Substitutions in a minibinder against 3-hydroxyacyl-ACP dehydratase

The starting design is a 63-residue minibinder modelled against 3-hydroxyacyl-ACP dehydratase from Chitinophagaceae.

Target: MLLENNFYTIESFANEEGIAKATIAINASHKIFEGHFPGAPVVPGVCMMQIIKEFLEKALAGETRLSKADHLKFLAIINPAENNIANIEVKYKINESDIDVTAAITNSTATNFKMKAQFILL

Starting design: DKDKYVATFYLFYGNELYKLKIDKDGNVTMTKKSDDTPVKADNVKGKVKTDKDGDIYYQLEFN

Computed backbone of the complex, before any changes:
């Protein structure tokens, strides 16, 4: 995993009946925040997308590739210096090699990111 | 051209970081962030849309 145990650590993980749920702690001291942004860390949107992919792959025990995104919504910033705890929900449905995904990242104050997408199981 | 793009994304794809630029016609330009090399993206389309509530959302397709 590219970000796991580097950008974030897992506090809890459960995967049942096509729904993967996790609580993560974001590493507010990560080098990425030195440039994004000095004095005011903001989790990049690219990291939010990658976190979803990593939990999908953990749930499937397999590698995937994004084939399309019907909706990518960046609804609220995450400042991990203010609140580094986030909740991840990945709902997935497998049809052959195609995986339909509906996912969200939330914290105590907001829904930060929502995704509706299709991945391919490699 | 920068003035023709309606959105810029960063995306991890195949464990590489890419910069994606979407133009008004839905064409995507991709470059590797690591060395600024362009990547063929003729099979990639993107759109920027607004939902009923006024929230901006993005669509991507890799054919």
């Amino acid at each position: 995993m590219l970000l796991e145990n580097n950008f974030y650590t897992i506090e809890s993980f459960a995967n049942e009946e096509g729904i993967a749920k996790a609580t993560i702690a974001i590493n507010a001291s990560h080098k990425i925040f030195e440039g994004h942004f000095p004095g005011a860390p903001v989790v990049p949107g690219v990291c939010m997308m990658q976190i979803i992919k990593e939990f999908l792959e953990k749930a499937l025990a397999g590698e995937t590739r994004l084939s399309k995104a019907d909706h990518l919504k960046f609804l609220a910033i995450i400042n991990p210096a203010e609140n580094n705890i986030a909740n991840i929900e990945v709902k997935y449905k497998i049809n052959e090699s195609d995986i339909d995904v509906t996912a969200a990242i939330t914290n105590s104050t907001a829904t930060n990111f929502k995704m509706k997408a299709q991945f391919i199981l490699l | 051209d920068k003035d023709k793009y309606v959105a810029t994304f960063y995306l991890f794809y195949g464990n590489e970081l890419y910069k994606l630029k979407i133009d008004k016609d839905g064409n995507v330009t991709m470059t590797k962030k690591s060395d600024d090399t362009p990547v063929k993206a003729d099979n990639v389309k993107g759109k920027v849309k607004t939902d009923k509530d006024g929230d901006i959302y993005y669509q991507l397709e890799f054919n």

The binder's sixth strand lies alongside a target strand, with Y58, L60 and F62 making backbone hydrogen bonds to target L72, A69 and S67, respectively. Binder Y10, L11, F12 and L17 rest against a target helix carrying V46, M49 and Q50. Below, target residues are labelled as such, and all others are the binder's. Every structure and effect on binding here is a computed estimate, not a measurement. Each candidate modifies the working design, meaning the best so far.

1. Should I prioritize F12->Y + I56->A + F62->Y when choosing binders to make? Result: No; predicted binding falls sharply. No reliable pose remains. Previously F12 touches target L2, V46 and Q50, F62 meets target L66 and S67, and I56 only grazes the target. The added hydroxyls may be hard to bury, though no substitution is isolated.

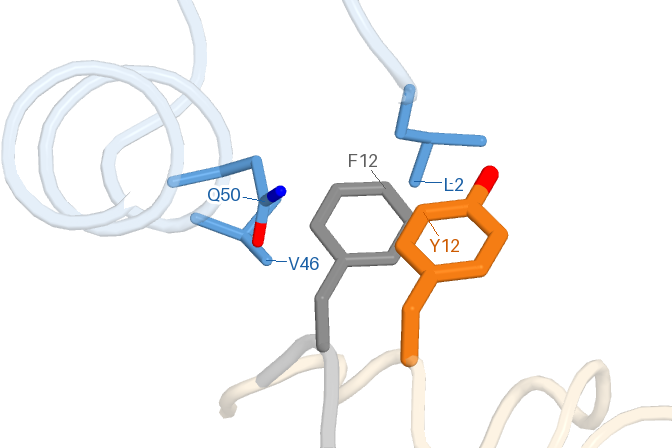
F12->Y is laid onto the earlier pose beside target L2, V46 and Q50, with the old side chain gray, the new orange and target residues blue. The close-ups each come from a single predicted structure, whose polar contacts are dashed; only those that persist from model to model count as bonds in the text.

2. Which way does binding move with Y13->E + L60->Y? Result: Steeply downward, in the prediction. Y13 had rested on target R65 and L60 on target L72, but this candidate cannot be placed with confidence. Tyrosine may be too bulky for the leucine's space.

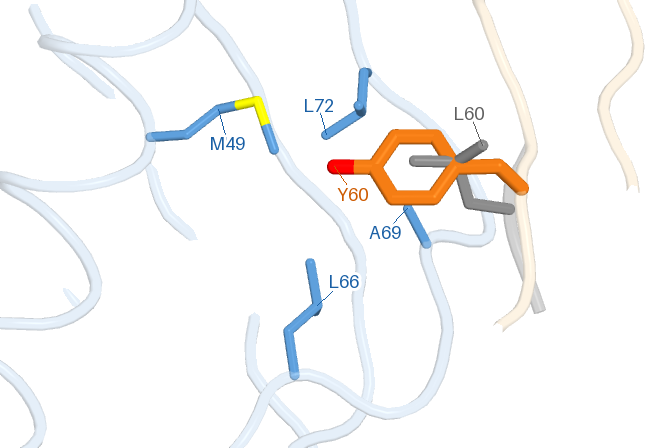
L60->Y is shown with target M49, L66, A69 and L72.

3. Up, down or flat: how does Y10->M + Y57->T affect binding? Result: Flat, as modelled. M10 still meets target V46, and T57 still meets target H71 and K73, suggesting that neither contact requires a ring. Elsewhere, F9 gains target M49 and Q59 stops packing against target D70. The starting design stays.

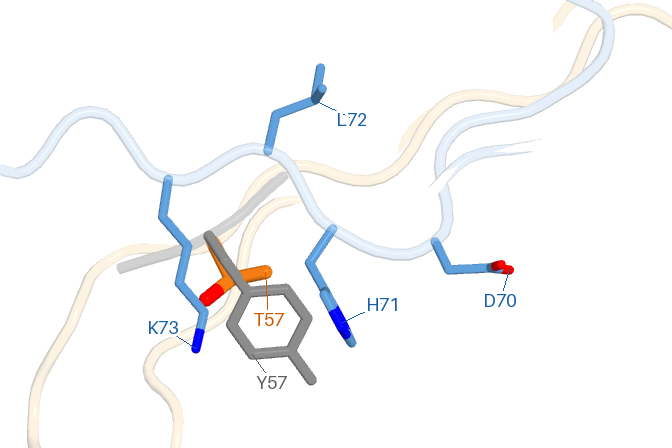
Y57->T is shown with target D70, H71, L72 and K73.

4. Does D51->G + Y58->F make the binder less effective? Result: Yes, it is predicted to be far less effective. No dependable pose emerges. Glycine cannot form D51's salt bridge to target K73, and phenylalanine lacks the hydroxyl of Y58, which lies against target L72 and F74. Either loss could be responsible.

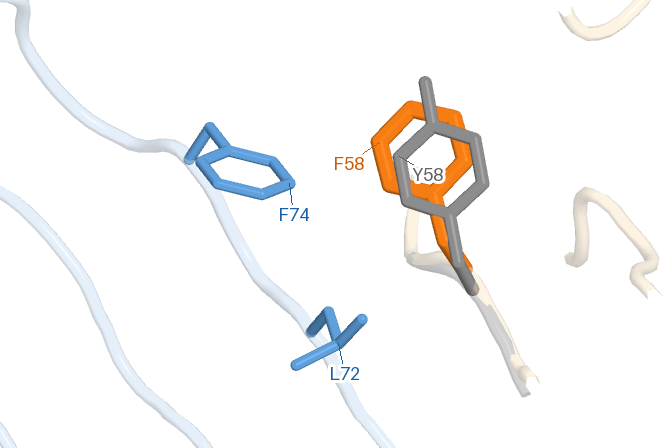
Y58->F appears beside target L72 and F74.

5. How does L11->M + A41->F fare against the working design? Result: About equally in predicted binding, so it is not kept. Methionine, also flexible and nonpolar, preserves the contact with target M49, while loop position 41 makes no lasting contact either way. F9 loses target L72 and F74 at no apparent cost.

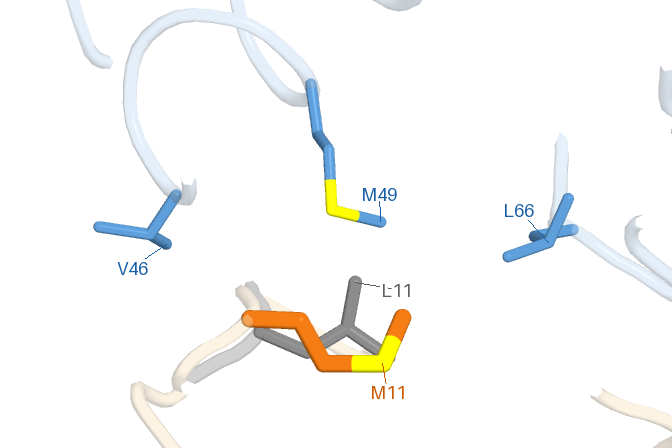
L11->M appears beside target V46, M49 and L66.

6. Should I prioritize Y13->V + L60->M? Result: No; computed binding falls. V13 gives up the contact with target R65. M60 keeps the backbone bond to target A69 but leaves target L72, and F9 loses target L72 and F74. These packing losses may add up.

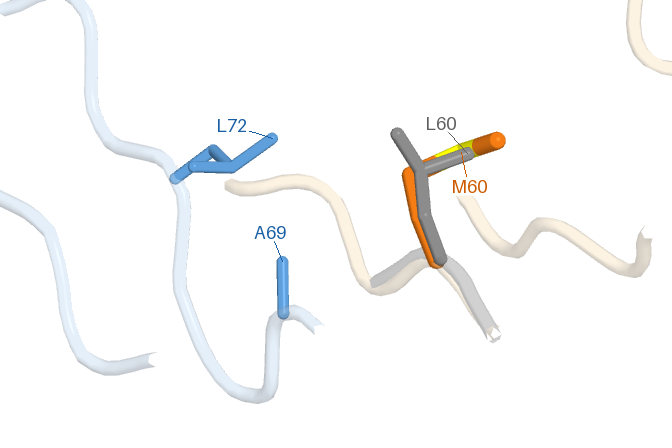
L60->M is drawn with target A69 and L72.

7. In which direction does F9->I + K40->P move binding? Result: Upward; predicted binding improves, and this becomes the working design. F9 had touched target L72 and F74, whereas I9 has no consistent partner here, and position 40 has none before or after. The contacts do not explain the gain; isoleucine may suit the strand, or proline may stiffen the loop.

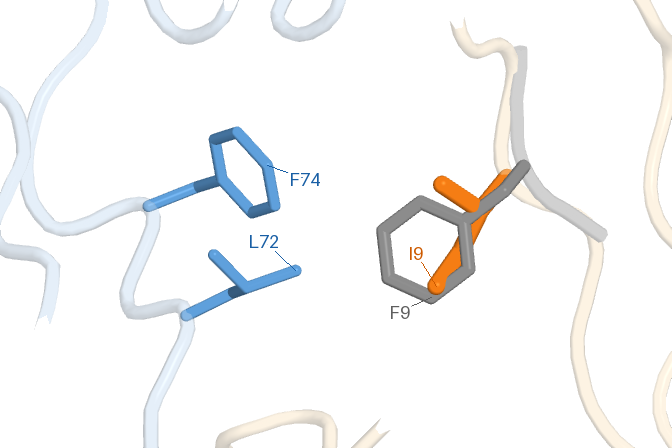
F9->I is drawn with target L72 and F74.

8. Is binding up, down or flat with L17->V + F62->M? Result: Down, by prediction. The shorter V17 hardly reaches target V46. M62 retains the backbone bond to target S67 but loses the ring's packing against target L66 and S67. Both sites plausibly benefit from more nonpolar surface.

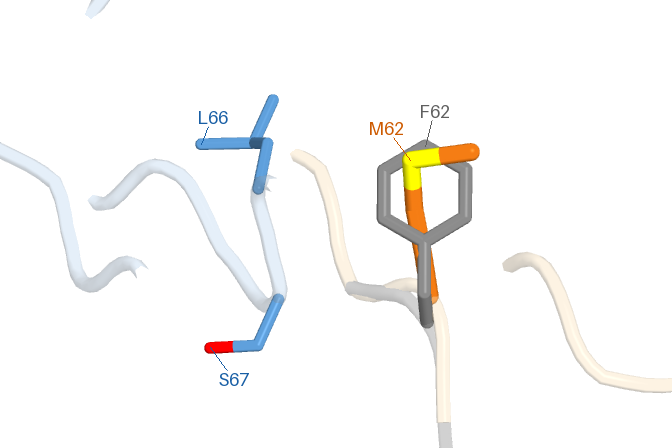
F62->M is shown beside target L66 and S67.

9. Does Y10->F + Y58->L render the binder less effective? Result: Yes, much less, as computed. F10 holds on to target V46, though L17 loses it. L58 keeps its backbone bond and packing with target L72 but misses target F74, suggesting that the meeting of those aromatic rings matters.

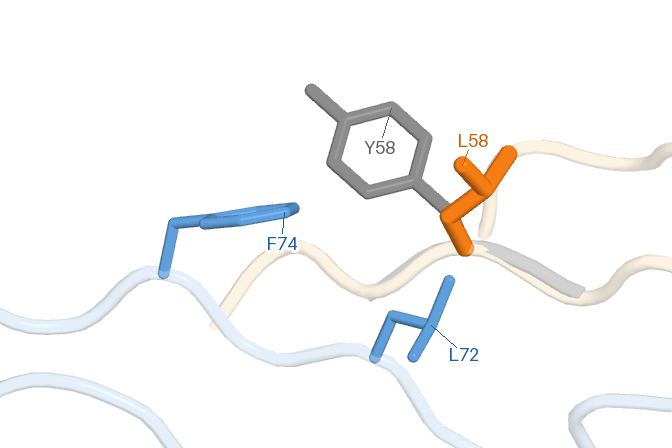
Y58->L is shown beside target L72 and F74.

10. How does L11->F + F12->I + Y58->F compare with the working design? Result: It is predicted to fare far worse. There is no trustworthy pose. The substitutions reshape both the patch against target V46, M49 and Q50 and the one against target L72 and F74, so the cause cannot be narrowed down.

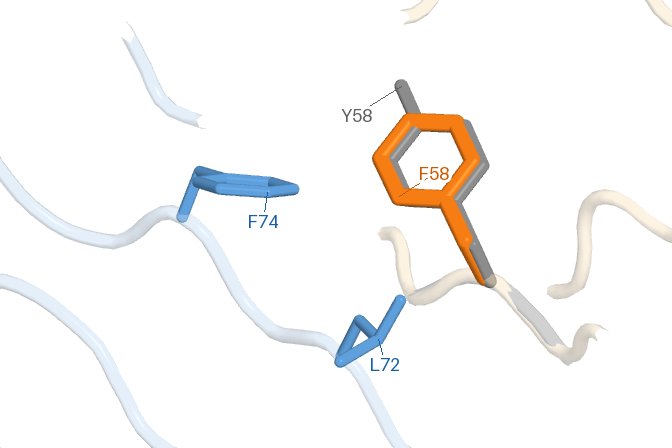
Y58->F is pictured with target L72 and F74.

11. Is L11->Y + Y58->F one to prioritize? Result: No; expected binding drops greatly. Again the binder finds no convincing placement. Tyrosine may crowd the site where L11 meets target M49. However, every candidate carrying Y58->F loses its pose, which casts suspicion on the missing hydroxyl without isolating it.

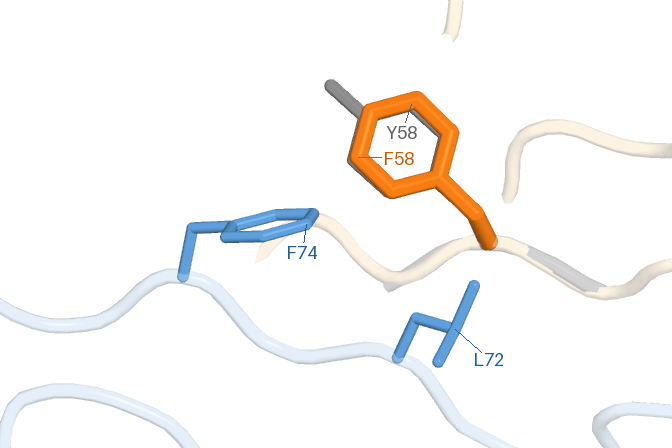
Target L72 and F74 are drawn alongside Y58->F.

12. Which way does K19->E + K33->E shift binding? Result: Upward in the prediction, and both substitutions join the working design. Neither position touches the target consistently, before or after, so contacts offer no explanation. Swapping two positive charges for negative ones might help through longer-range electrostatics or the binder's own fold.

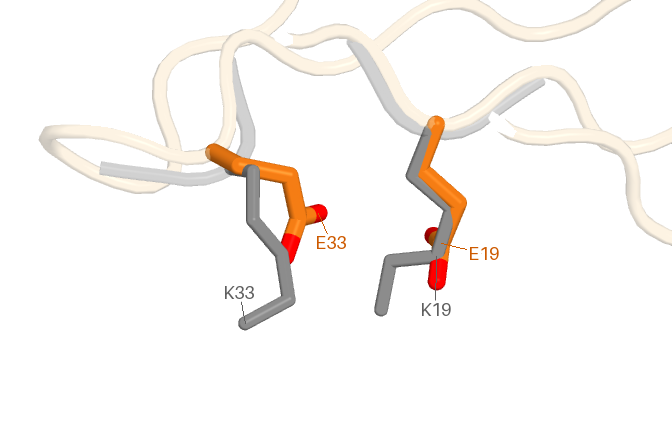
K19->E and K33->E are shown with no target residue near enough to draw.

13. Up, down or flat: what does Y10->N + F12->N do to binding? Result: Far down, as modelled. N10 still touches target V46, but N12 trades packing against target L2, V46 and Q50 for a hydrogen bond to that glutamine. A small polar amide seems a poor cover for this largely nonpolar patch.

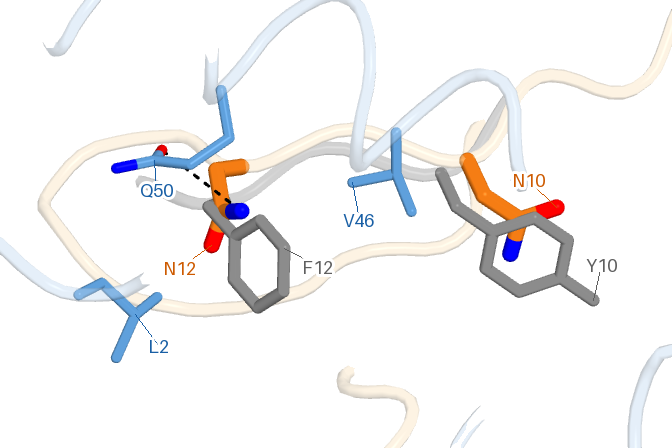
F12->N and Y10->N appear with target L2, V46 and Q50.

14. Does Y57->D + L60->I make the binder less effective? Result: No; predicted binding is about equal, and the working design stays. D57 keeps the contacts with target H71 and K73 and adds a hydrogen bond to the histidine. I60 retains the backbone bond to target A69 but loses target L72, while L11 loses target M49. Gains and losses may cancel.

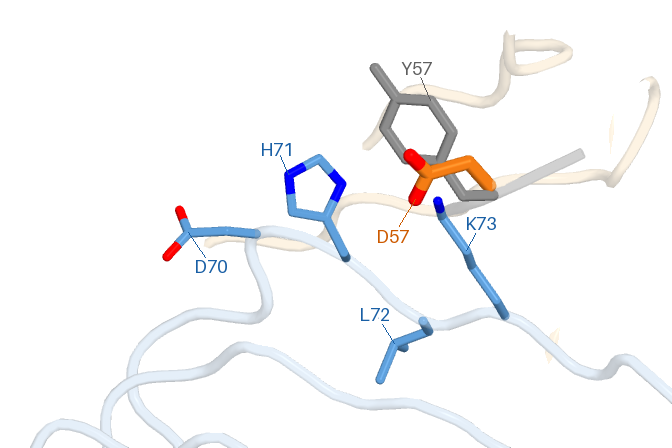
Y57->D appears with target D70, H71, L72 and K73.

15. How does D3->S + Y13->E + I56->Q fare against the working design? Result: Better, by prediction, and all three are carried forward. Position 3 still lacks a steady contact, E13 only brushes target R65 where tyrosine had packed, and Q56 grazes target L72 and K73 as isoleucine did. Packing also fades between L11 and target M49, and between Q59 and target D70. The contacts leave this gain unexplained.

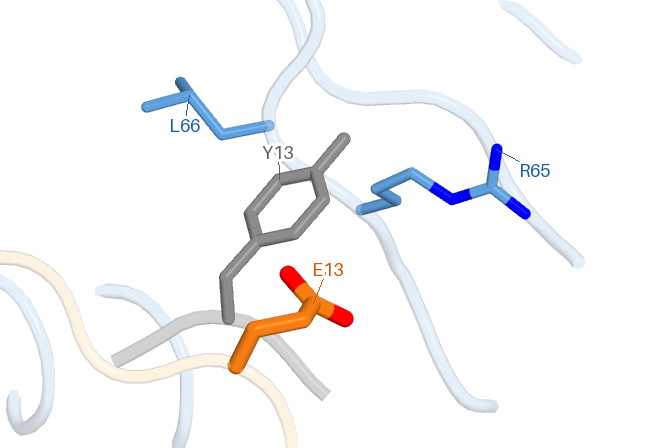
Y13->E is pictured beside target R65 and L66.

16. Should I prioritize making L11->I + N15->D + V39->T? Result: No; modelled binding falls steeply. I11 skims target V46 and M49 as leucine did but misses target L66. Position 15 still grazes target L2, and position 39 stays uninvolved. Q59 and E61 even regain packing against target D70 and K68, respectively, so the contacts hardly account for the drop.

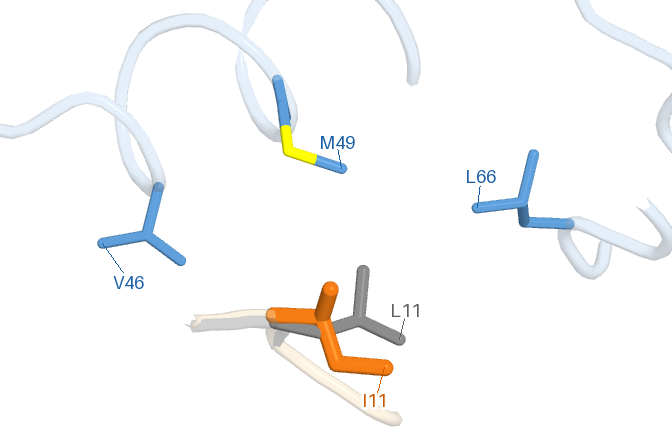
L11->I is pictured beside target V46, M49 and L66.

17. In which direction does binding go with L11->D + L60->M? Result: Sharply downward, as computed. No reliable pose survives. L60 had bonded to the backbone of target A69, and L11 had lightly touched target V46, M49 and L66. A charge among those nonpolar residues is probably costly, though M60 may contribute.

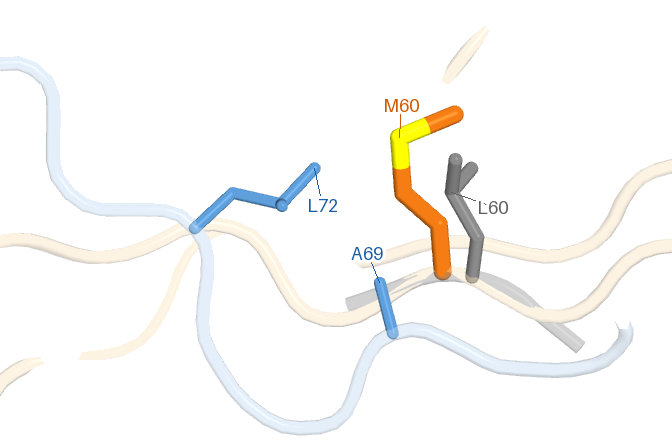
L60->M is shown with target A69 and L72.

18. Does G14->R + E61->W leave binding up, down or flat? Result: Down, in the prediction. Position 14 exchanges a faint contact with target L2 for faint ones with target E63 and L122. W61 settles against target K68, which glutamate only brushed, but I9 loses target F74. The added bulk may disturb the fit elsewhere.

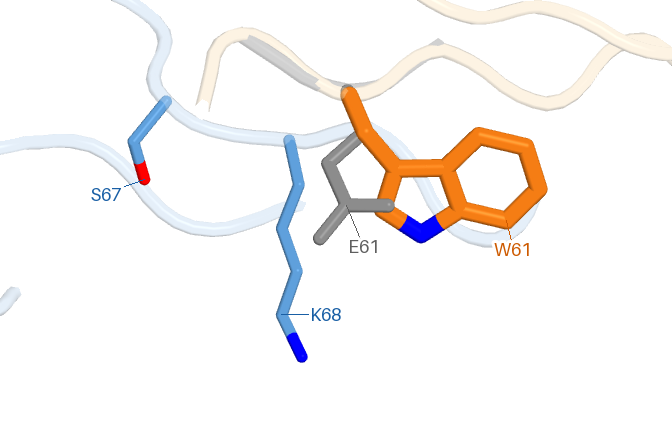
E61->W is shown with target S67 and K68.

The best design overall is candidate 15, carrying D3->S + F9->I + Y13->E + K19->E + K33->E + K40->P + I56->Q. It is predicted to bind far better than the start, with a confidently modelled interface.

Final design: DKSKYVATIYLFEGNELYELKIDKDGNVTMTKESDDTPVPADNVKGKVKTDKDGDQYYQLEFN

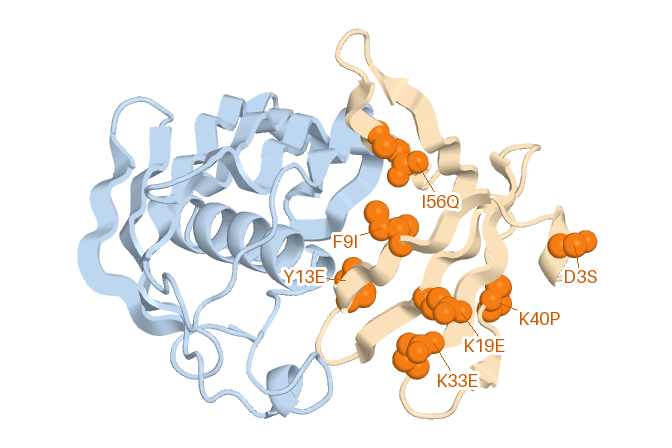
The whole final complex shows the target in pale blue, the binder in pale orange and the side chains that differ from the start as orange spheres.

What does this target want from a binder? The predictions favor a strand that pairs through positions 58, 60 and 62 with target L72, A69 and S67, while Q59 bonds to the backbone of target D70. They favor tyrosine at 58 against target F74 and phenylalanine at 62 against target L66. Nearby, the best design keeps D51's salt bridge to target K73 and rests D55 on target L75. Over the target helix, the preference is for hydrophobic cover from F12 and L17, with I9 reaching target M49 and F74 and leucine or methionine at 11. Position 10 appears to accept methionine, and 57 threonine or aspartate.

The predictions disfavor candidates that replace F12, Y58 or F62, remove D51, put tyrosine or methionine at 60, or put a ring, isoleucine or aspartate at 11, although each of these is tested only alongside other substitutions. The predicted gains come from keeping that core while changing its edges and positions away from the interface, ending with a more negatively charged binder.